The binder covers a helical surface on a conserved protein from the archaeal family Sulfolobaceae, where aromatic and aliphatic side chains lie among asparagines and charged residues. The binder is a nanobody, a single antibody domain with three binding loops, CDR1 to CDR3.

Target sequence: MSLIDIMWKLVNYSIPLANDDFETYLTKDGTITEEGLNLWKDAIKAIREAYSKIDKGDKQSSFKLLSQALEKLNSIKSNKPLPPDAKVRFEEVKNNVSKAIELLKS

Starting nanobody: ELQLVESGGGLVQAGGSLTVSCAASGRGFSTYAVGWSRQAPGKERELVAVINSDGRALYADTVKGRFTISRDNAKNTLYLQMNSLKPEDTAMYYCAAFDTGGPPRAYWGQGTQVTVSG

Structure prediction before any mutation:
Amino acid sequence: MSLIDIMWKLVNYSIPLANDDFETYLTKDGTITEEGLNLWKDAIKAIREAYSKIDKGDKQSSFKLLSQALEKLNSIKSNKPLPPDAKVRFEEVKNNVSKAIELLKS
Amino acid sequence: ELQLVESGGGLVQAGGSLTVSCAASGRGFSTYAVGWSRQAPGKERELVAVINSDGRALYADTVKGRFTISRDNAKNTLYLQMNSLKPEDTAMYYCAAFDTGGPPRAYWGQGTQVTVSG
């Protein structure tokens, strides 16, 4: 997948799918803290902004934004194991952000 | 609130073709990215295809060249044309809409079964 395809999938598929987990049950049942939810919200905001920057050809801003987003995603801690489906969706977001960062380096 | 209802699933021989449809009711269909996911027994739900509001489509590698996603915003309808079907395509097919305008959210249908024999 190209950089723009990865970012399109992140914004239009991966994030909306995973965000449903964070907003509907993970925070309410205590699996993810309020701090973890705020890290998630900040990360998806940065990913959305990076997508806009890539569309305009600004690779430097998008690299910085995605690197900050991945750092935030990696900092989210859970009090309990994530349910299997939520874990798969969360890891997909992180993996695609990592792939986009690697493509921006090349 | 958006509601999605799939139809058109059924039994088809390997190598055959089938079109599944998704009717949307409620607000926002024309502004959402919409798509298809599928879930086979004992497997995780996987993305099949997604098409954004401007018609740009993304396909899973396993269906590229065989499946075509399209949307008709005037009719609030999403289509998946499936050609050269394989037994591995057997799954429950779910229509989805992805709201990216505010807090991101996904809407799902109840699914339509596609079974490929042979």

All structures and effects on binding are computational predictions, not measurements. Numbering is sequential along each chain and follows no antibody scheme. The starting design cannot be placed reliably on the target, so its contacts are unknown.

## Candidate 1

The binder takes methionine in place of Val50 in CDR2, with methionine in place of Thr100 and glutamine in place of Pro104 in CDR3. Should these mutations be made, recognition of the target is predicted to deteriorate. The pose remains uncertain, and no single mutation can be blamed.

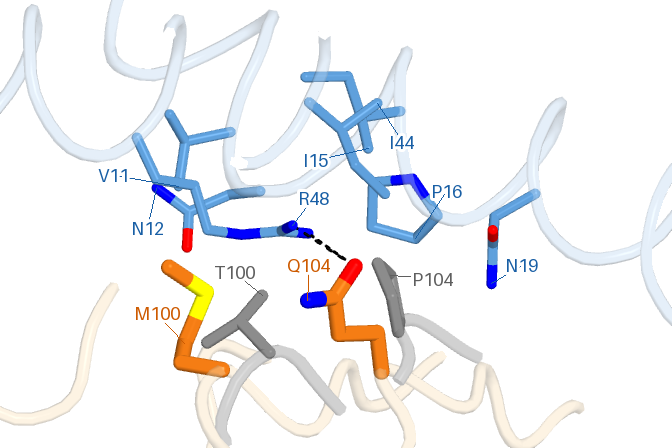
Glutamine in place of Pro104 and methionine in place of Thr100 (old side chains gray, new orange), with target residues including Asn12, Pro16 and Arg48 (blue). Only one of the repeated predictions is pictured each time, with dashes for its possible hydrogen bonds; the description keeps to bonds found in a majority of the models.

## Candidate 2

Leucine in place of Phe98 removes an aromatic ring from CDR3. For this variant, predicted affinity falls relative to the starting design. No dependable pose emerges, but hydrophobicity alone seems not to replace the ring.

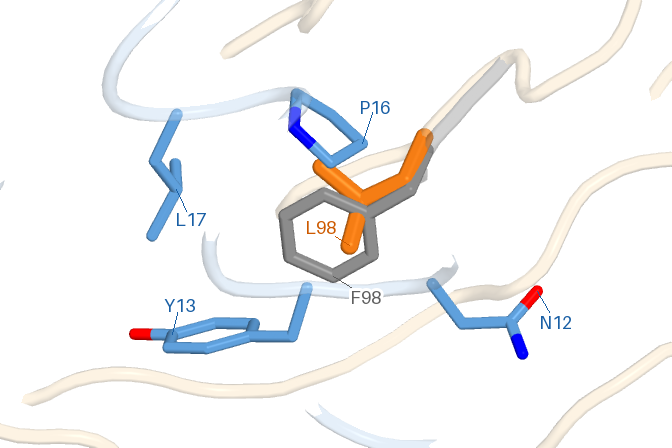
Leucine in place of Phe98, with target Asn12, Tyr13, Pro16 and Leu17.

## Candidate 3

Glutamate in place of Gly102 adds a negative charge to CDR3. The computed verdict on binding is steady. The loop appears to tolerate a side chain here, although its placement is unresolved, and the mutation is not kept.

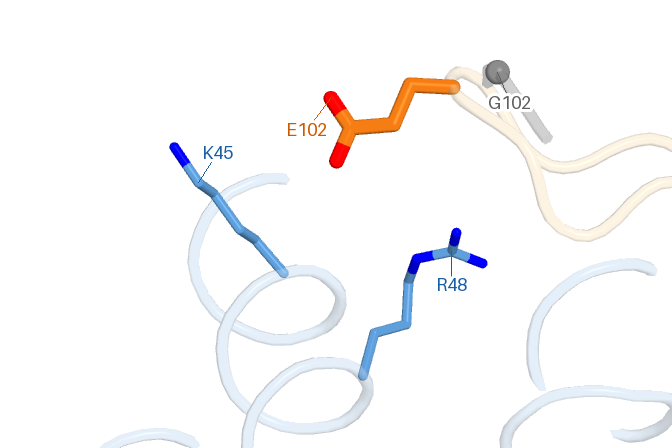
Glutamate in place of Gly102, with target Lys45 and Arg48.

## Candidate 4

Aspartate in place of Gly102 gives the binder a shorter acid at that position. The predicted effect on binding is neutral, and the starting design stays. The aspartate only grazes target Lys45 and Arg48, perhaps too lightly for the opposite charges to help.

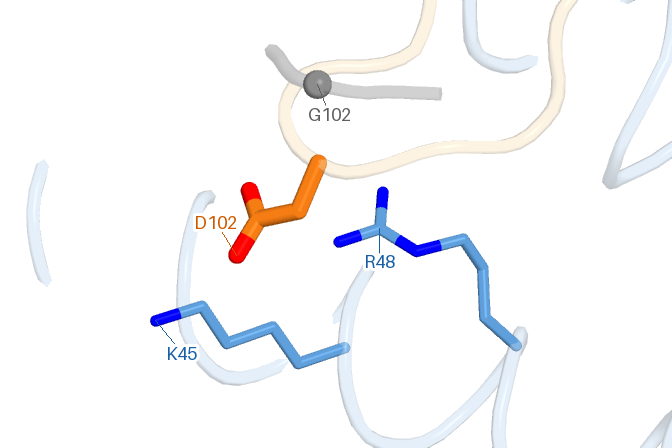
Aspartate in place of Gly102, with target Lys45 and Arg48.

## Candidate 5

Valine in place of Arg105 trades a long, positive CDR3 side chain for a short, branched one. With this mutation, recognition is expected to weaken. There are no trustworthy contacts to explain why.

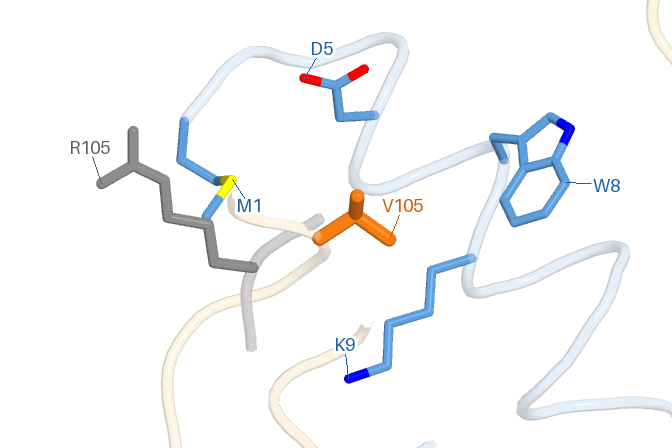
Valine in place of Arg105, the old binder laid onto the new pose, with target Met1, Asp5, Trp8 and Lys9.

## Candidate 6

Glutamine in place of Phe98 puts a polar amide into CDR3. Modelled affinity falls below that of the starting design, with the pose still unsettled. As with leucine, loss of the ring may be responsible.

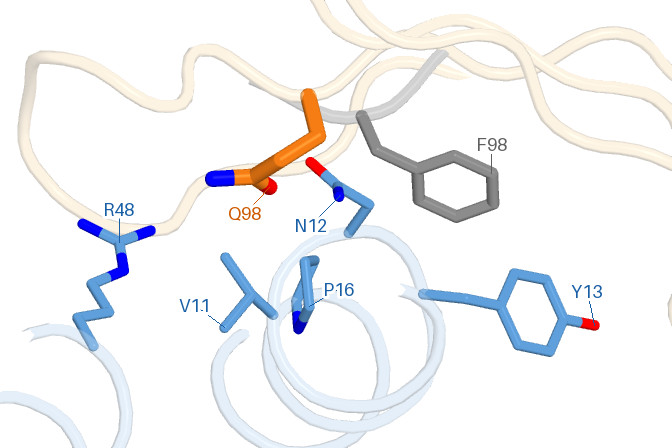
Glutamine in place of Phe98, with target residues including Asn12, Tyr13 and Pro16.

## Candidate 7

Lysine in place of Leu58 brings a positive charge to a hydrophobic CDR2 position. Predicted binding holds steady. No partner can be assigned to the lysine, and the binder retains leucine.

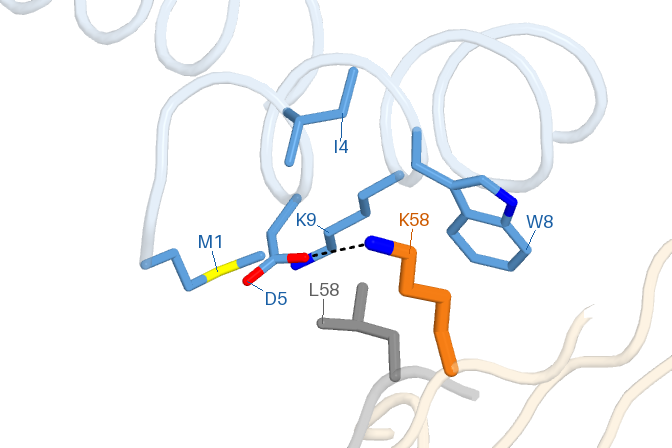
Lysine in place of Leu58, with target residues including Asp5, Trp8 and Lys9.

## Candidate 8

Lysine in place of Arg105 preserves the charge in CDR3. The computed effect is neutral, and arginine stays. The contrast with valine suggests that charge or length matters here, although no reliable pose supports this.

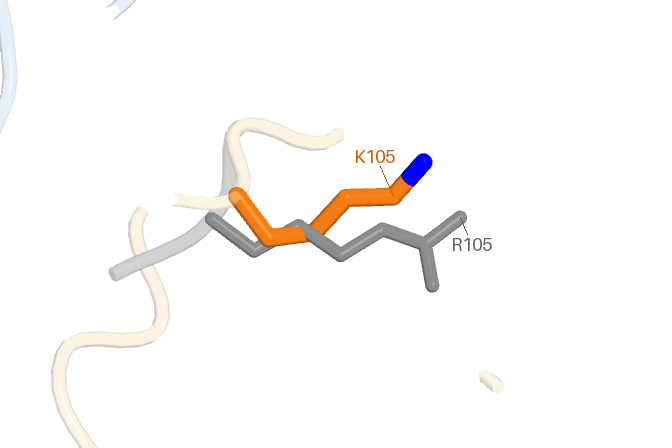
Lysine in place of Arg105, the old binder laid onto the new pose, with no target residue near enough to draw.

## Candidate 9

CDR3 receives arginine in place of Phe98, tyrosine in place of Arg105 and valine in place of Ala106. Should all three be made, predicted recognition deteriorates. Contacts are undefined; the result fits the earlier losses at binder positions 98 and 105 without isolating either.

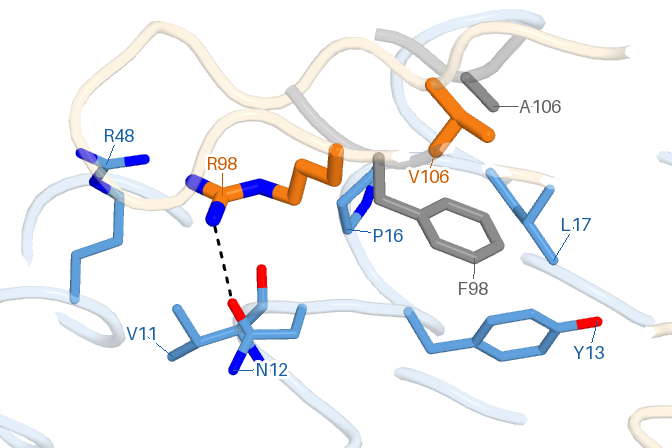
Arginine in place of Phe98 and valine in place of Ala106, with target residues including Tyr13, Pro16 and Leu17.

## Candidate 10

The binder now takes tyrosine in place of Arg105 alone. Predicted affinity falls, leaving the starting sequence as the best design so far. The pose is again uncertain, but both uncharged replacements fare worse than lysine, pointing to a role for positive charge.

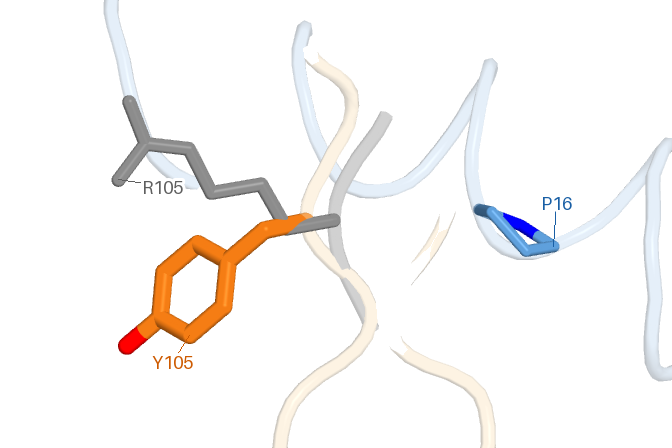
Tyrosine in place of Arg105, with target Pro16.

## Candidate 11

Glutamine in place of Gly102 gives CDR3 an uncharged polar side chain. Binding is computed to be about the same, and the mutation is set aside. The binder still lacks a clear placement, and this position seems as indifferent to an amide as to an acid.

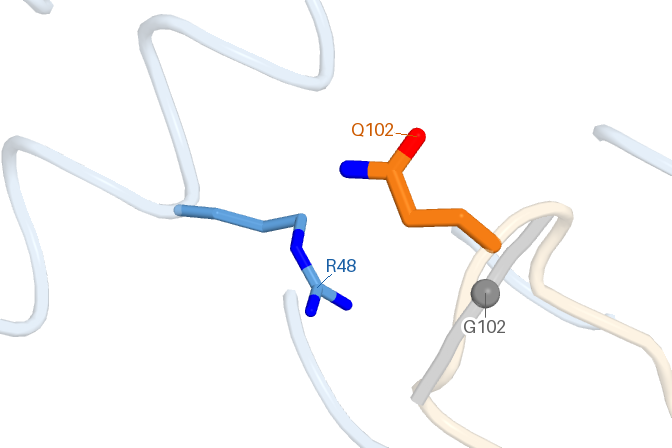
Glutamine in place of Gly102, with target Arg48.

## Candidate 12

Threonine in place of Asn52 in CDR2 accompanies tyrosine in place of Phe98 and aspartate in place of Gly102 in CDR3. The predicted effect on binding is an improvement, and all three are carried forward.

The binder now has a defined pose. Its Thr52 rests against target Trp8 and Asn12, its Tyr98 lies on target Tyr13, Pro16 and Leu17, and its Asp102 brushes target Arg48. A tyrosine ring plausibly suits that largely nonpolar patch, but credit cannot be assigned to one mutation. Since aspartate alone is neutral, the gain presumably needs at least one of the others.

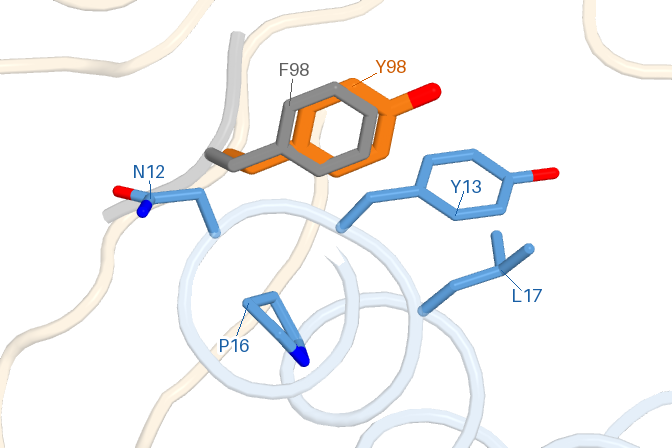
Tyrosine in place of Phe98, with target Asn12, Tyr13, Pro16 and Leu17.

## Candidate 13

Threonine in place of Ile51 alters a CDR2 residue that makes no consistent target contact. Predicted affinity rises greatly relative to the best design so far, and the mutation is kept.

The threonine only skims target Trp8, which does not explain so large a gain. This position usually faces into the nanobody fold, so a smaller, more polar side chain may let CDR2 settle more favorably.

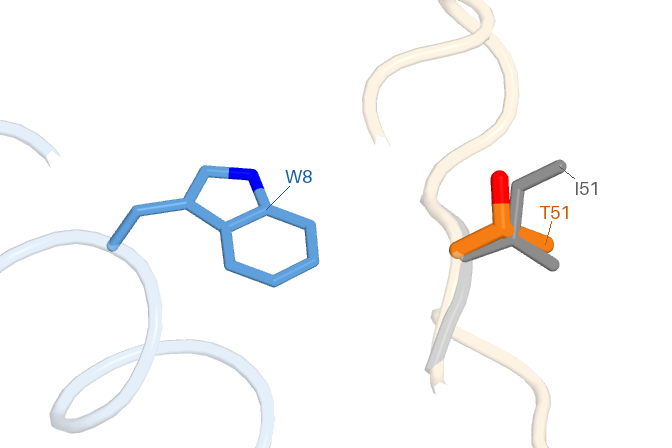
Threonine in place of Ile51, with target Trp8.

## Candidate 14

The binder takes lysine in place of Arg56 in CDR2, with phenylalanine in place of Tyr98 and aspartate in place of Gly101 in CDR3. Beforehand, the arginine forms a salt bridge with target Asp5 and leans on target Trp8, the tyrosine meets target Tyr13 and Pro16, and the glycine backbone hydrogen-bonds to target Arg48. The computed verdict is much worse binding, and the set is dropped.

All these contacts persist, and the phenylalanine also reaches target Asn12, so they do not account for the loss. The missing hydroxyl or the loss of glycine's backbone freedom could contribute.

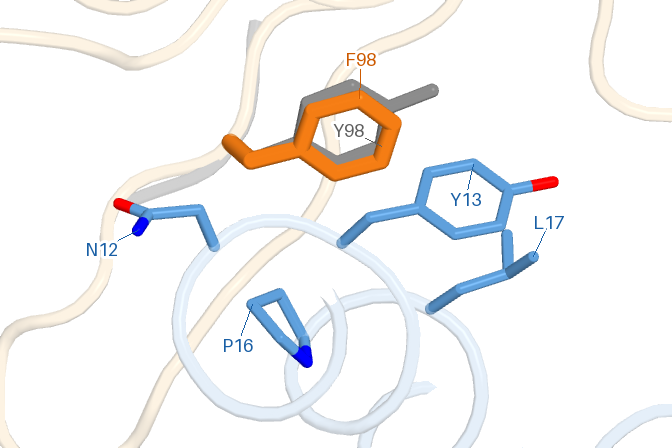
Phenylalanine in place of Tyr98, with target Asn12, Tyr13, Pro16 and Leu17.

## Candidate 15

Valine in place of Pro104 changes a CDR3 residue that nestles against target Ile15, Pro16, Asn19 and Ile44, with a backbone hydrogen bond to that asparagine. The predicted effect is a large reduction in binding, so proline stays.

Valine keeps the hydrogen bond but no longer packs against target Asn19 or Ile44. Target Asn12 also loses contact with binder Thr52 and gains it with binder Tyr98. Proline's ring probably both fits this patch and holds the loop in shape.

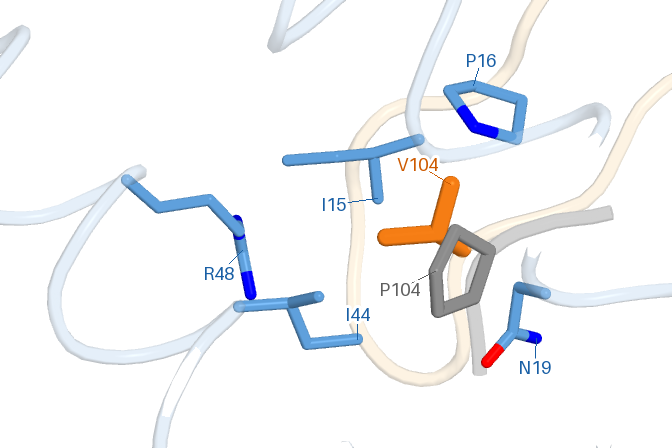
Valine in place of Pro104, with target Ile15, Pro16, Asn19, Ile44 and Arg48.

## Candidate 16

Asparagine in place of Pro103 changes the neighboring CDR3 residue, which makes only glancing contact with target Asn19 and Glu23. With this mutation, recognition is predicted to improve, and it is carried forward.

The asparagine touches the same residues just as lightly. Elsewhere, binder Asp102 gains a salt bridge with target Arg48, while binder Leu58 leaves target Met1. Releasing proline's backbone constraint may allow the adjacent acid to reach its partner.

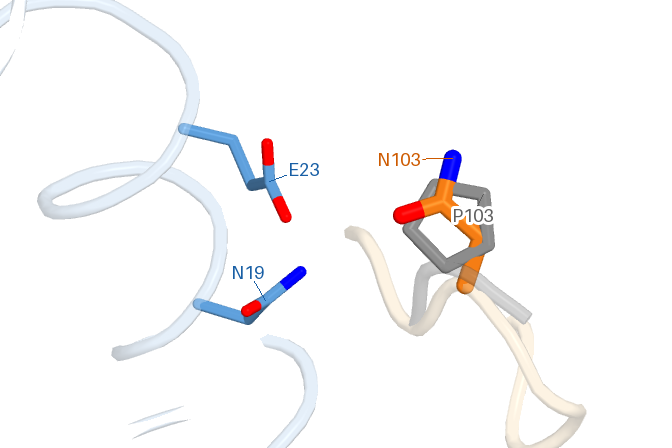
Asparagine in place of Pro103, with target Asn19 and Glu23.

## Candidate 17

The binder receives isoleucine in place of Val50, glutamine in place of Asp102 and phenylalanine in place of Pro104. The valine contacts target Trp8, the aspartate pairs with target Arg48, and the proline occupies the patch around target Ile15 and Ile44. For this variant, modelled affinity falls sharply, and none of the mutations is kept.

The isoleucine adds contact with target Tyr13, and the phenylalanine with target Val11 and Arg48, but the salt bridge and the backbone hydrogen bond to target Asn19 disappear. Extra packing apparently cannot offset these polar losses, although the mutations are not tested separately in this design.

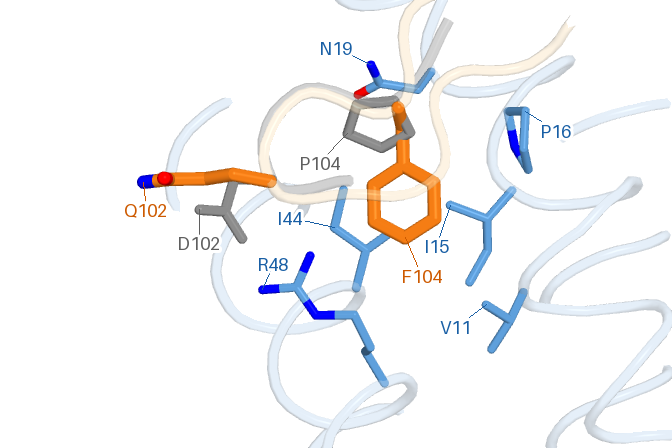
Phenylalanine in place of Pro104 and glutamine in place of Asp102, with target residues including Ile15, Asn19 and Arg48.

## Candidate 18

Phenylalanine in place of Thr51 puts a large ring at the CDR2 position that skims target Trp8. Predicted binding is far worse, and threonine stays. The binder can no longer be placed reliably. Threonine outperforms both isoleucine and phenylalanine, suggesting that hydrophobic bulk here disturbs the loop.

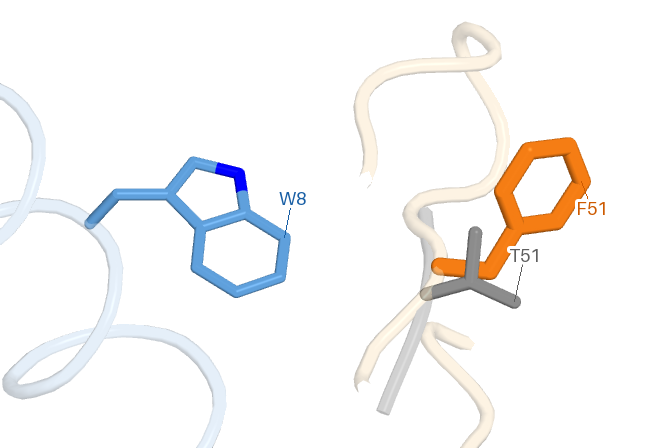
Phenylalanine in place of Thr51, with target Trp8.

## The best design and what the target favors

Candidate 16 is the best overall, carrying Thr51, Thr52, Tyr98, Asp102 and Asn103. It is predicted to bind far better than the starting design, although confidence in its interface is only moderate.

Final sequence: ELQLVESGGGLVQAGGSLTVSCAASGRGFSTYAVGWSRQAPGKERELVAVTTSDGRALYADTVKGRFTISRDNAKNTLYLQMNSLKPEDTAMYYCAAYDTGDNPRAYWGQGTQVTVSG

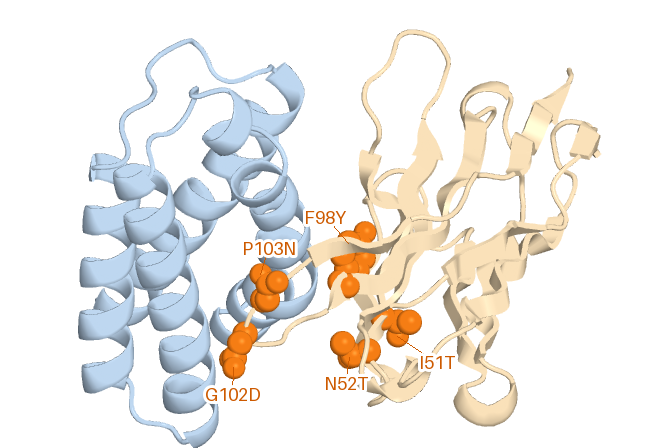
The whole final complex, with the target pale blue, the binder pale orange and side chains that differ from the start as orange spheres.

The predictions favor a binder that covers the target's exposed nonpolar side chains. Binder Val50, Thr52, Arg56 and Leu58 gather around target Trp8, while binder Ala33, Thr52 and Thr100 meet target Asn12. An aromatic residue at binder position 98, probably best as tyrosine, covers target Tyr13 and Pro16, and framework Leu47 and Trp108 rest on target Tyr13 and Leu17, respectively.

In CDR3, the models prefer proline at 104 against target Ile15, Pro16, Asn19 and Ile44, and aspartate at 102, which pairs with target Arg48 once asparagine occupies 103. Backbone hydrogen bonds link binder Thr100, Pro104 and Ala106 to target Arg48, Asn19 and Asp20, respectively. In CDR2, a small polar threonine is favored at 51 despite hardly meeting the target.

The predictions argue against hydrophobic bulk at binder position 51, replacing Pro104, or trading polar anchors for extra packing. On weaker evidence, from designs without a reliable pose, they also disfavor removing the ring at 98 or the positive charge at 105.